# Designing a nanobody against a CheY-like protein

The target is a CheY-like chemotaxis protein from Christiangramia.

Target sequence: MANPKFDRIFIIDDESIINSIQKLFIQEFFPENSLERYDDSSLALDKLTSLGDEVNEVLIFVDLNMPILSGQQLLDKLQESGIHYNVTVYVLTFSNDVEEVEKIRSHPYVRKVIRKPLTKDKLAELDITNS

Starting nanobody (VHH): QVQLVESGGGLVQPGGSLRLSCVDSRSILSSFFNNWYRQAPGKERELVAALVWDGISLYADSVKGRFTISRDNAKNTVYLQMRDLKPEDTAVYYCNLMDPDTFLRLPWGQGTQVTVSS

Predicted structure:
Amino acid sequence: MANPKFDRIFIIDDESIINSIQKLFIQEFFPENSLERYDDSSLALDKLTSLGDEVNEVLIFVDLNMPILSGQQLLDKLQESGIHYNVTVYVLTFSNDVEEVEKIRSHPYVRKVIRKPLTKDKLAELDITNS
Amino acid sequence: QVQLVESGGGLVQPGGSLRLSCVDSRSILSSFFNNWYRQAPGKERELVAALVWDGISLYADSVKGRFTISRDNAKNTVYLQMRDLKPEDTAVYYCNLMDPDTFLRLPWGQGTQVTVSS
């Protein structure tokens, strides 16, 4: 799981200082992958729905609260599109809204909801980085 | 007991410059991310600049291109050079250290007031 087993890795968040630090941490765990970052969730959705047949495994780190399409809306639309690949999603949030968090936690694509900040310790504990 | 002492604030006209200093009495700057935050009246404190790994500086969009963070290890000081100051930069500025492994921060100091006014 720590080795690159993902064909594509997406990061969907704004470019805040904290999110930029988190991206640096993710890159350390996936040094062989290019991290594809989107700060426009509708553009991210367009890209995710257009991936070619050679793509089999996709990893997504996505903020729950975004303008245009929320993390919830993005994942719902992605599921409706009928993607051909396997997707593993980690949702990042500062939210204290229990109802909002529990809704996204129940989404079929979501592996785990992680309280921001995404530290190196939290990354090291993920299934995809232990093996 | 760690103490961070901010200084260099003041009253400046729009378009002016100031350099803020943050002195760390325990000489631990190189072990931590060195951050500058600001807090305007009635607003939440926001992170505006960070010096992470050697040679990597990160900035909030609102100050990018105008502010520069740097460190002098010999003087145990981190600086925030602010240029082309605007009224919206008016705030109390705080420095802090952030643990790169846990993101935990030290208690806040007193800060230094920056006022940009005609």

Every structure here is a prediction, and every effect comes from comparing computed interfaces rather than from measurement.

## Methionine in place of Trp53, leucine in place of Phe103

With residues numbered sequentially along each chain, the binder's Trp53 lies in CDR2, against target Leu24, Phe25 and Lys120. Phe103 in CDR3 meets target Ile18, Ile21, Phe25, Pro117 and Thr119. What happens when both rings give way to smaller nonpolar side chains?

Result: The variant outperforms the starting design in silico and becomes the incumbent, the design to build on and compare against. Met53 keeps target Leu24 and Phe25 and trades Lys120 for Glu28, while Leu103 retains Ile21, Phe25 and Pro117. The binder's Ile56 also settles against target Leu24. Slimmer side chains may let the loops fit better, though neither substitution can be credited alone.

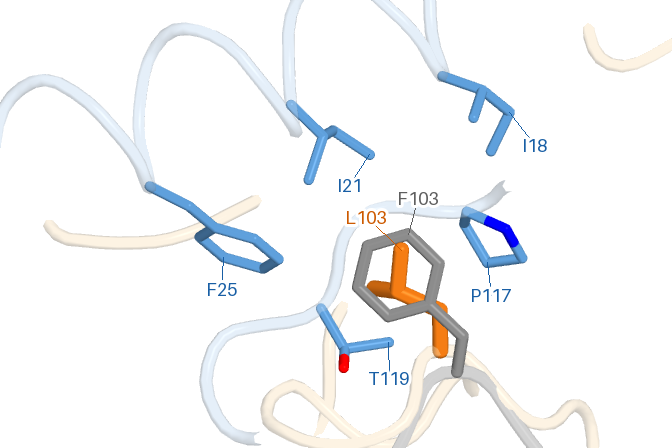
Leucine (orange) in place of Phe103 (gray), with target Ile18, Ile21, Phe25, Pro117 and Thr119 (blue). Only one of the repeated predictions is pictured each time, with dashes for its possible hydrogen bonds; the description keeps to bonds found in a majority of the models.

## Valine in place of Leu58, asparagine in place of Thr102

Leu58 in CDR2 rests on target Ile17, Ser20 and Ile21, whereas Thr102 in CDR3 only grazes target Thr119. How does the interface respond to a shorter hydrophobe and an amide?

Result: The predicted effect is strongly negative, and the incumbent stays. No reliable binding position emerges, perhaps because valine cannot reach as far across the target helix as leucine.

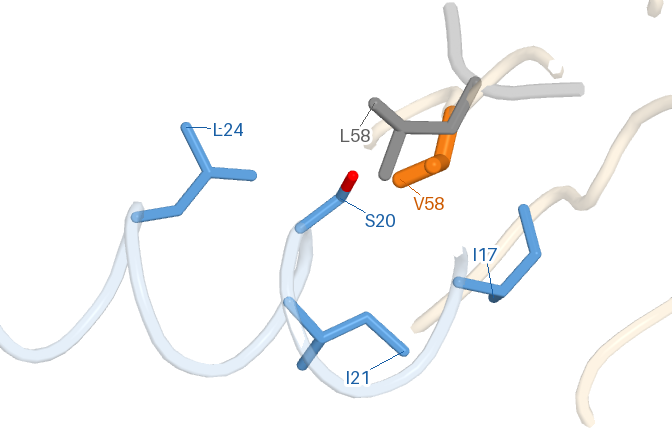
Valine in place of Leu58, with target Ile17, Ser20, Ile21 and Leu24.

## Aspartate in place of Phe33, valine in place of Met53

Phe33 in CDR1 contacts target Ile21 and Phe25, and the binder's Met53 covers target Leu24, Phe25 and Glu28. What do an acid and a short branched side chain do here?

Result: The pair is predicted to impair binding severely and is dropped. The binder's placement becomes uncertain. Burying a charge against nonpolar residues is a likely cost, and valine may also lack the necessary reach.

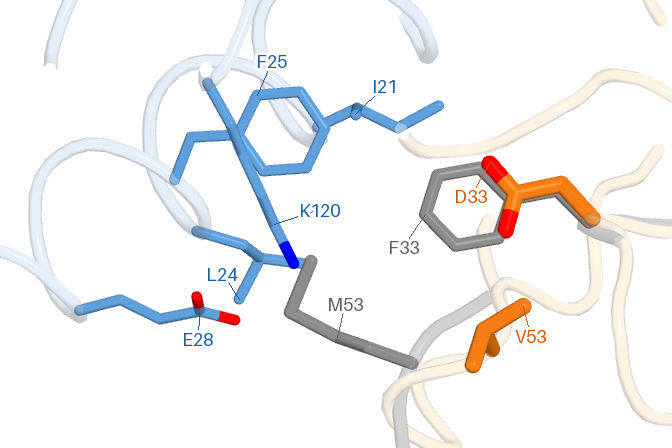
Aspartate in place of Phe33 and valine in place of Met53, overlaid on the incumbent's pose near target Ile21, Leu24 and Phe25.

## Leucine in place of Ser31, glycine in place of Leu106

Neither Ser31 in CDR1 nor Leu106 in CDR3 touches the target consistently. What follows when one loop gains a hydrophobic side chain and the other loses one?

Result: The change is computed to be favorable, and both substitutions enter the incumbent. The new residues also lack any steady contact, so the contacts do not explain the gain. An effect on loop shape is possible.

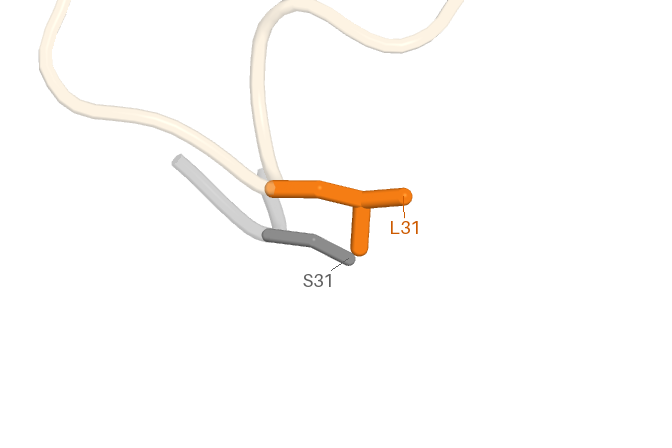
Leucine in place of Ser31, with no target residue near enough to draw.

## Isoleucine in place of both Val52 and Leu103

Val52 in CDR2 sits against target Ile21, and the binder's Leu103 against target Ile21, Phe25 and Pro117. What comes of adding a carbon to one and moving the branch of the other?

Result: This variant underperforms by a wide margin in silico and is set aside. It yields no dependable complex, which suggests that shape matters around target Ile21 even when nonpolar character is preserved.

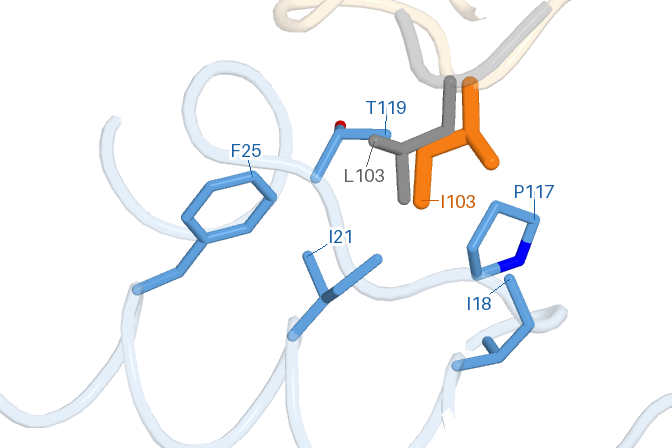
Isoleucine in place of Leu103, overlaid on the incumbent's pose near target Ile21, Phe25 and Pro117.

## Aspartate in place of Met98, glutamine in place of Asp101

In CDR3, Met98 leans on target Ile18, while Asp101 brushes target Thr119 and Lys120. What is the effect of moving the negative charge from position 101 to 98?

Result: The move is predicted to destabilize the complex greatly, so the incumbent stands. The binder cannot be placed with confidence. Plausibly, a carboxylate is a poor partner for target Ile18, which cannot replace the water it would shed.

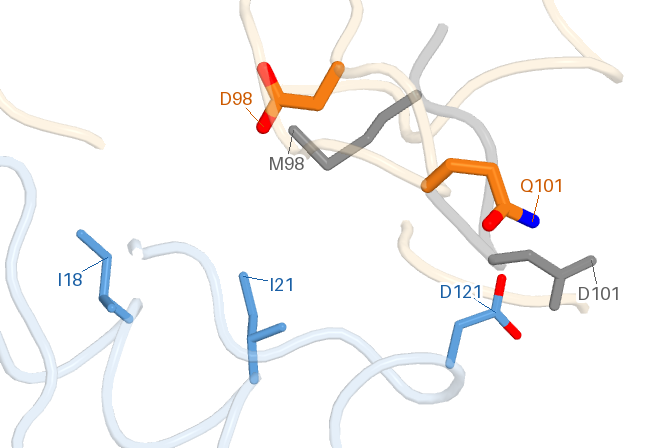
Aspartate in place of Met98 and glutamine in place of Asp101, with target Ile18, Ile21 and Asp121.

## Proline in place of Ala50, valine in place of Ile56

Within CDR2, Ala50 lightly touches target Ile17, and Ile56 lies against target Leu24. How does the loop fare with a more constrained backbone and one carbon fewer at 56?

Result: The pair is computed to be highly unfavorable and is not kept. No clear docking arrangement appears. Proline, which lacks a backbone NH, may distort the start of CDR2, and valine may loosen the contact with target Leu24.

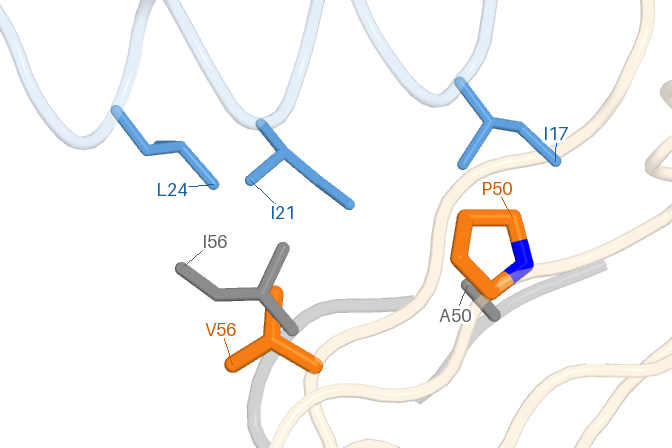
Proline in place of Ala50 and valine in place of Ile56, overlaid on the incumbent's pose near target Ile17, Ile21 and Leu24.

## Isoleucine in place of Met53, lysine in place of Thr102

In the incumbent, Met53 contacts target Leu24 and Phe25, and Thr102 skims target Pro117 and Thr119. What do a branched hydrophobe and a positive charge bring?

Result: They are predicted to impair binding sharply and are discarded. The modelled complex is too uncertain to show new contacts. Isoleucine, like valine, branches near the backbone and may fit position 53 poorly, but lysine could also be responsible.

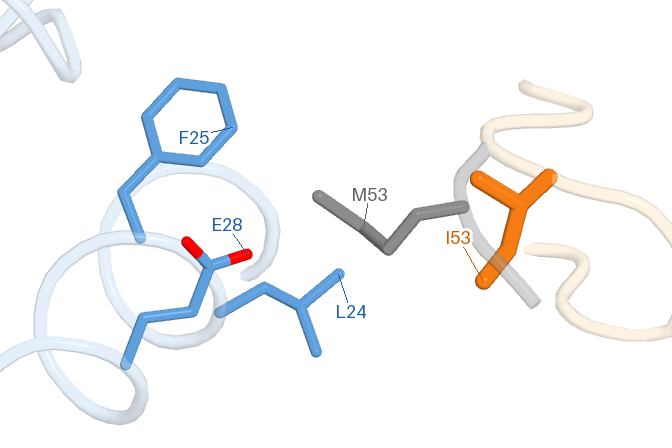
Isoleucine in place of Met53, with target Leu24, Phe25 and Glu28.

## Tyrosine in place of Ala50, phenylalanine in place of Met98

The binder's Ala50 just reaches target Ile17, and its Met98 presses on target Ile18. How do two aromatic rings suit these neighboring isoleucines?

Result: A large negative effect is predicted, leaving the incumbent unchanged. The variant has no well-defined position on the target. Although rings can pack well against isoleucine, there may be too little room for them here.

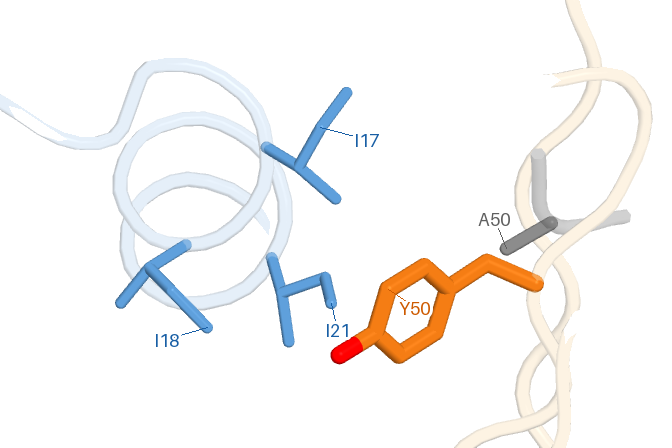
Tyrosine in place of Ala50, with target Ile17, Ile18 and Ile21.

## Phenylalanine in place of Met53, tryptophan in place of Leu103

Both binder residues touch target Phe25, with Met53 also meeting target Leu24, and Leu103 target Ile21 and Pro117. What if both become aromatic?

Result: In silico, the variant heavily underperforms the incumbent, which remains. No trustworthy pose is found. Crowding around target Phe25 would fit both this outcome and the earlier gain from shrinking these two side chains.

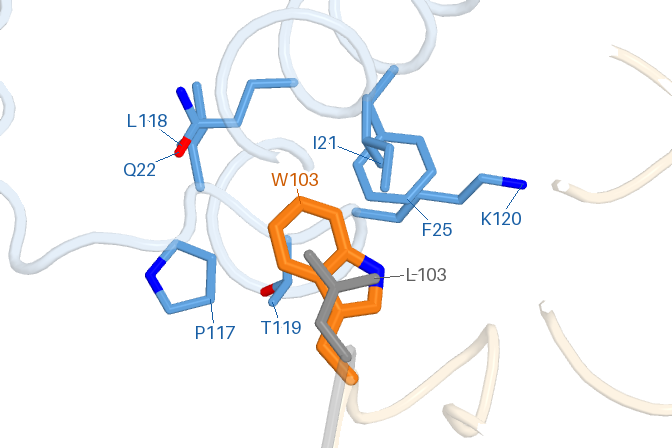
Tryptophan in place of Leu103, overlaid on the incumbent's pose near target Ile21, Phe25 and Pro117.

## Tryptophan in place of Met53, arginine in place of Tyr59

The binder's Met53 rests on target Leu24 and Phe25, while Tyr59 in CDR2 grazes target Ile17. What happens when the original tryptophan returns alongside a new positive charge?

Result: The combination is computed to be very unfavorable and is dropped. Trp53 loses target Leu24 and only brushes Phe25, Glu28 and Lys120, while Arg59 still grazes target Ile17. Poorer packing at 53 is a plausible cause, though arginine may contribute.

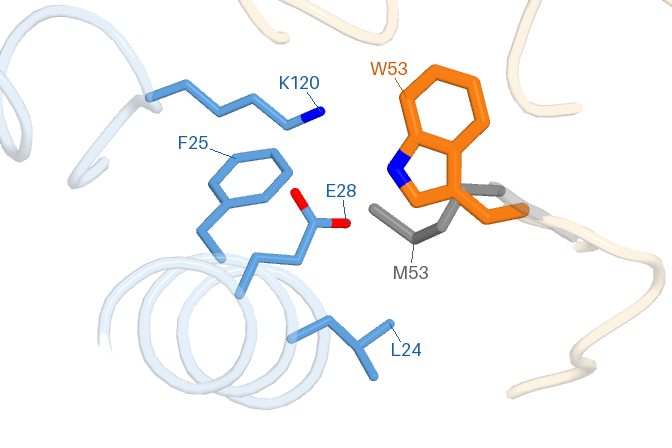
Tryptophan in place of Met53, with target Leu24, Phe25, Glu28 and Lys120.

## Valine in place of Leu58, arginine in place of Tyr59

The binder's Leu58 spans target Ile17, Ser20 and Ile21, and its neighbor Tyr59 lies at the edge of that same Ile17. How do these substitutions behave together?

Result: They are predicted to destabilize the complex severely, and the incumbent holds. No convincing binding mode remains, possibly because target Ile17 loses nonpolar cover. Each substitution has now appeared in two losing variants, though never alone.

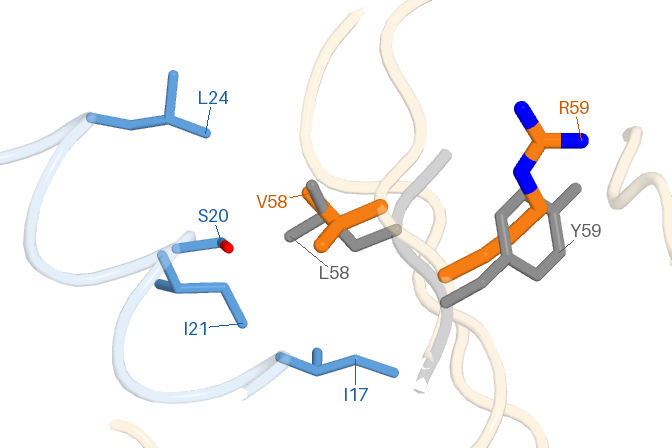
Valine in place of Leu58 and arginine in place of Tyr59, with target Ile17, Ser20, Ile21 and Leu24.

## Glycine in place of Tyr59, tryptophan in place of Leu103

On the binder, Tyr59 has a marginal contact with target Ile17, and Leu103 meets target Ile21, Phe25 and Pro117. What does removing one ring and adding another do?

Result: The predicted effect is large and negative, so neither is kept. Gly59 still skims target Ile17, and Trp103 keeps leucine's partners while adding target Ile18. These contacts do not account for the loss: touching more of the target need not mean fitting it better.

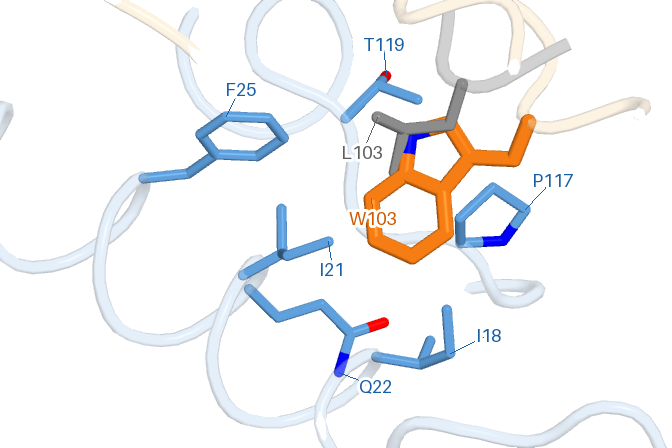
Tryptophan in place of Leu103, with target Ile18, Ile21, Phe25 and Pro117.

## Tyrosine in place of Pro100, histidine in place of Asp101

In CDR3, Pro100 lightly touches target Phe25, as Asp101 does target Thr119 and Lys120. How do larger side chains fare at this rim of the interface?

Result: The variant is predicted to impair binding greatly and is set aside. Its orientation on the target is unresolved. Proline may help hold CDR3 in shape, and losing the acid near target Lys120 could add to the cost.

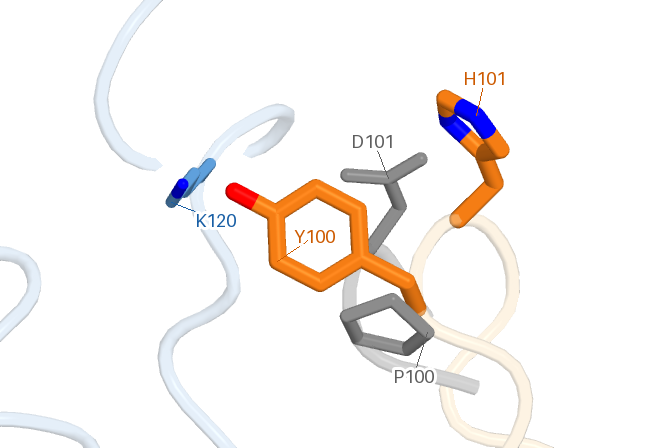
Tyrosine in place of Pro100 and histidine in place of Asp101, overlaid on the incumbent's pose near target Lys120.

## Isoleucine in place of Val52, tryptophan in place of Pro100

The binder's Val52 contacts target Ile21, and its Pro100 just reaches target Phe25. What follows from enlarging both?

Result: The change is computed to be strongly unfavorable, and the incumbent stays. With no reliable complex to inspect, tight space at 52 and a shaping role for Pro100 both remain possible explanations.

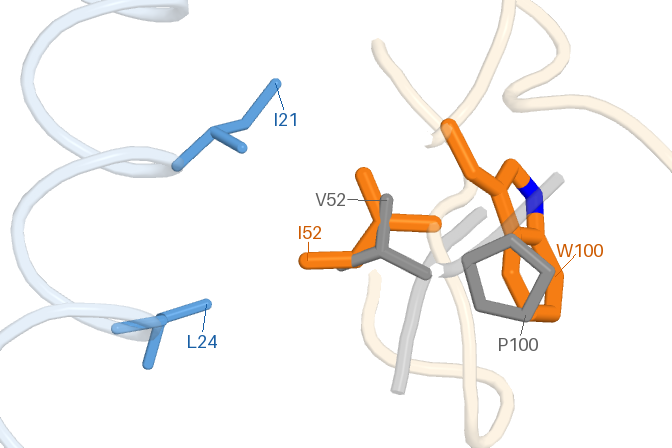
Isoleucine in place of Val52 and tryptophan in place of Pro100, with target Ile21 and Leu24.

## Methionine in place of Ile56, aspartate in place of Pro100

The binder's Ile56 lies on target Leu24, while its Pro100 brushes target Phe25. What do a flexible hydrophobe and a small acid change?

Result: The variant underperforms in silico and is not carried forward. Met56 keeps target Leu24, and Asp100 grazes target Phe25 and Lys120. The binder's Asp101 now sits close to target Asp121, so a shifted CDR3 may be bringing like charges together.

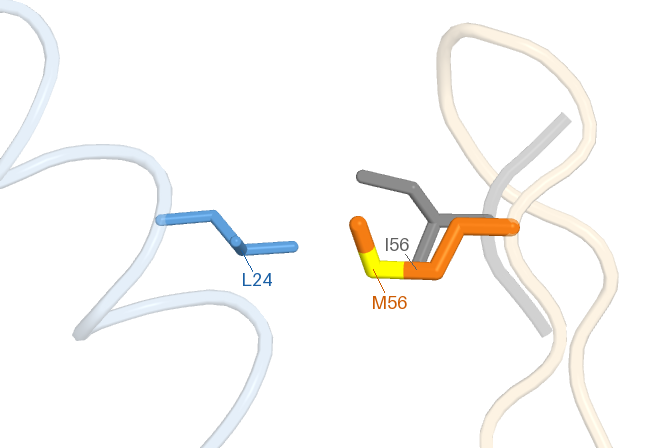
Methionine in place of Ile56, with target Leu24.

## Lysine in place of Asp54, proline in place of Arg105

Asp54 in CDR2 and Arg105 in CDR3 have no persistent target contact. What comes of reversing one charge and exchanging the other for proline?

Result: The pair is predicted to improve binding, making this variant the incumbent. Neither new residue touches the target steadily, so any explanation is indirect. Lys54 may offer longer-range attraction to target Glu28, or Pro105 may stiffen CDR3.

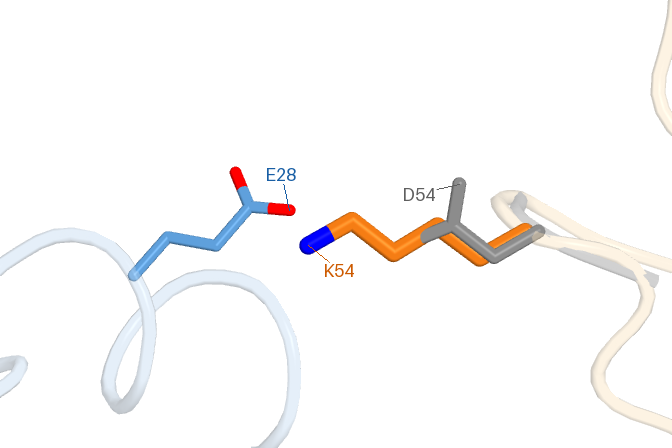
Lysine in place of Asp54, with target Glu28.

## Asparagine in place of Met53, tyrosine in place of Ile56

Both CDR2 residues contact target Leu24, and Met53 also meets target Phe25. How do a short amide and an aromatic ring serve this patch?

Result: The predicted effect is negative, and the incumbent is retained. Tyr56 still lies against target Leu24, but Asn53 gives up both nonpolar partners and merely grazes target Lys120. That lost packing is the likeliest cause.

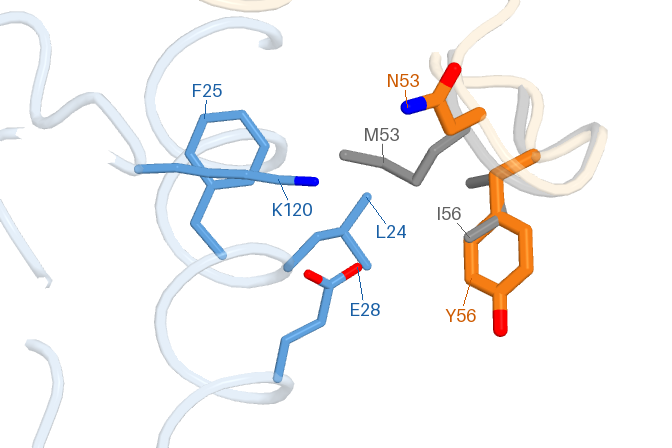
Asparagine in place of Met53 and tyrosine in place of Ile56, with target Leu24, Phe25, Glu28 and Lys120.

## What does this target want from a binder?

The best design overall carries six substitutions, giving Leu31, Met53, Lys54, Leu103, Pro105 and Gly106. It far outperforms the starting nanobody in silico, and its interface is predicted with moderate confidence.

Final sequence: QVQLVESGGGLVQPGGSLRLSCVDSRSILSLFFNNWYRQAPGKERELVAALVMKGISLYADSVKGRFTISRDNAKNTVYLQMRDLKPEDTAVYYCNLMDPDTLLPGPWGQGTQVTVSS

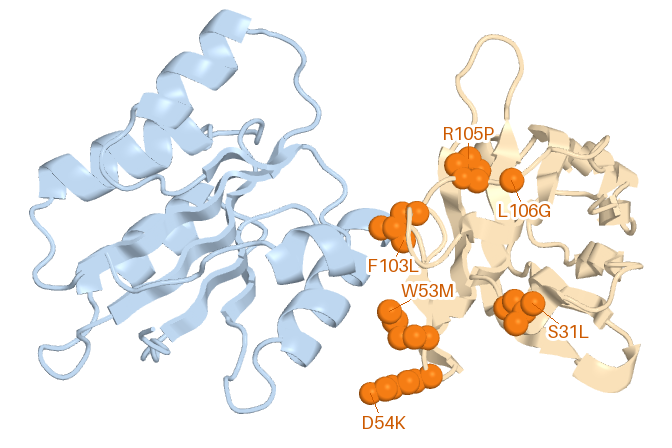
The whole final complex, with the target pale blue, the binder pale orange and side chains that differ from the start as orange spheres.

The predictions favor closely fitted nonpolar cover for the target's helical Ile17, Ile18, Ile21, Leu24 and Phe25. At one end, binder Leu47 meets target Ile17 and Ile18, binder Leu58 meets Ile17 and Ser20, and binder Met98 meets Ile18. In the middle, binder Phe33, Val52 and Leu103 converge on target Ile21, with Leu103 extending to target Phe25 and Pro117. At the other end, binder Met53 and Ile56 share target Leu24, and Met53 also covers target Phe25. In the framework, Lys64 forms a salt bridge with target Glu15 and Asp61 puts a like charge near it, but neither is varied here.

Because substitutions come in pairs, preferences at single positions are inferences. The predictions favor flexible methionine at binder positions 53 and 98, leucine at 58 and 103, phenylalanine at 33, isoleucine at 56 and small residues at 50 and 52, with Tyr59 and Pro100 retained. They also leave room for gains at loop positions outside direct contact. They argue against acids at 33 or 98, large rings at 50, 53 or 103, a short polar residue at 53, and branching close to the backbone at 53, 58 or 103.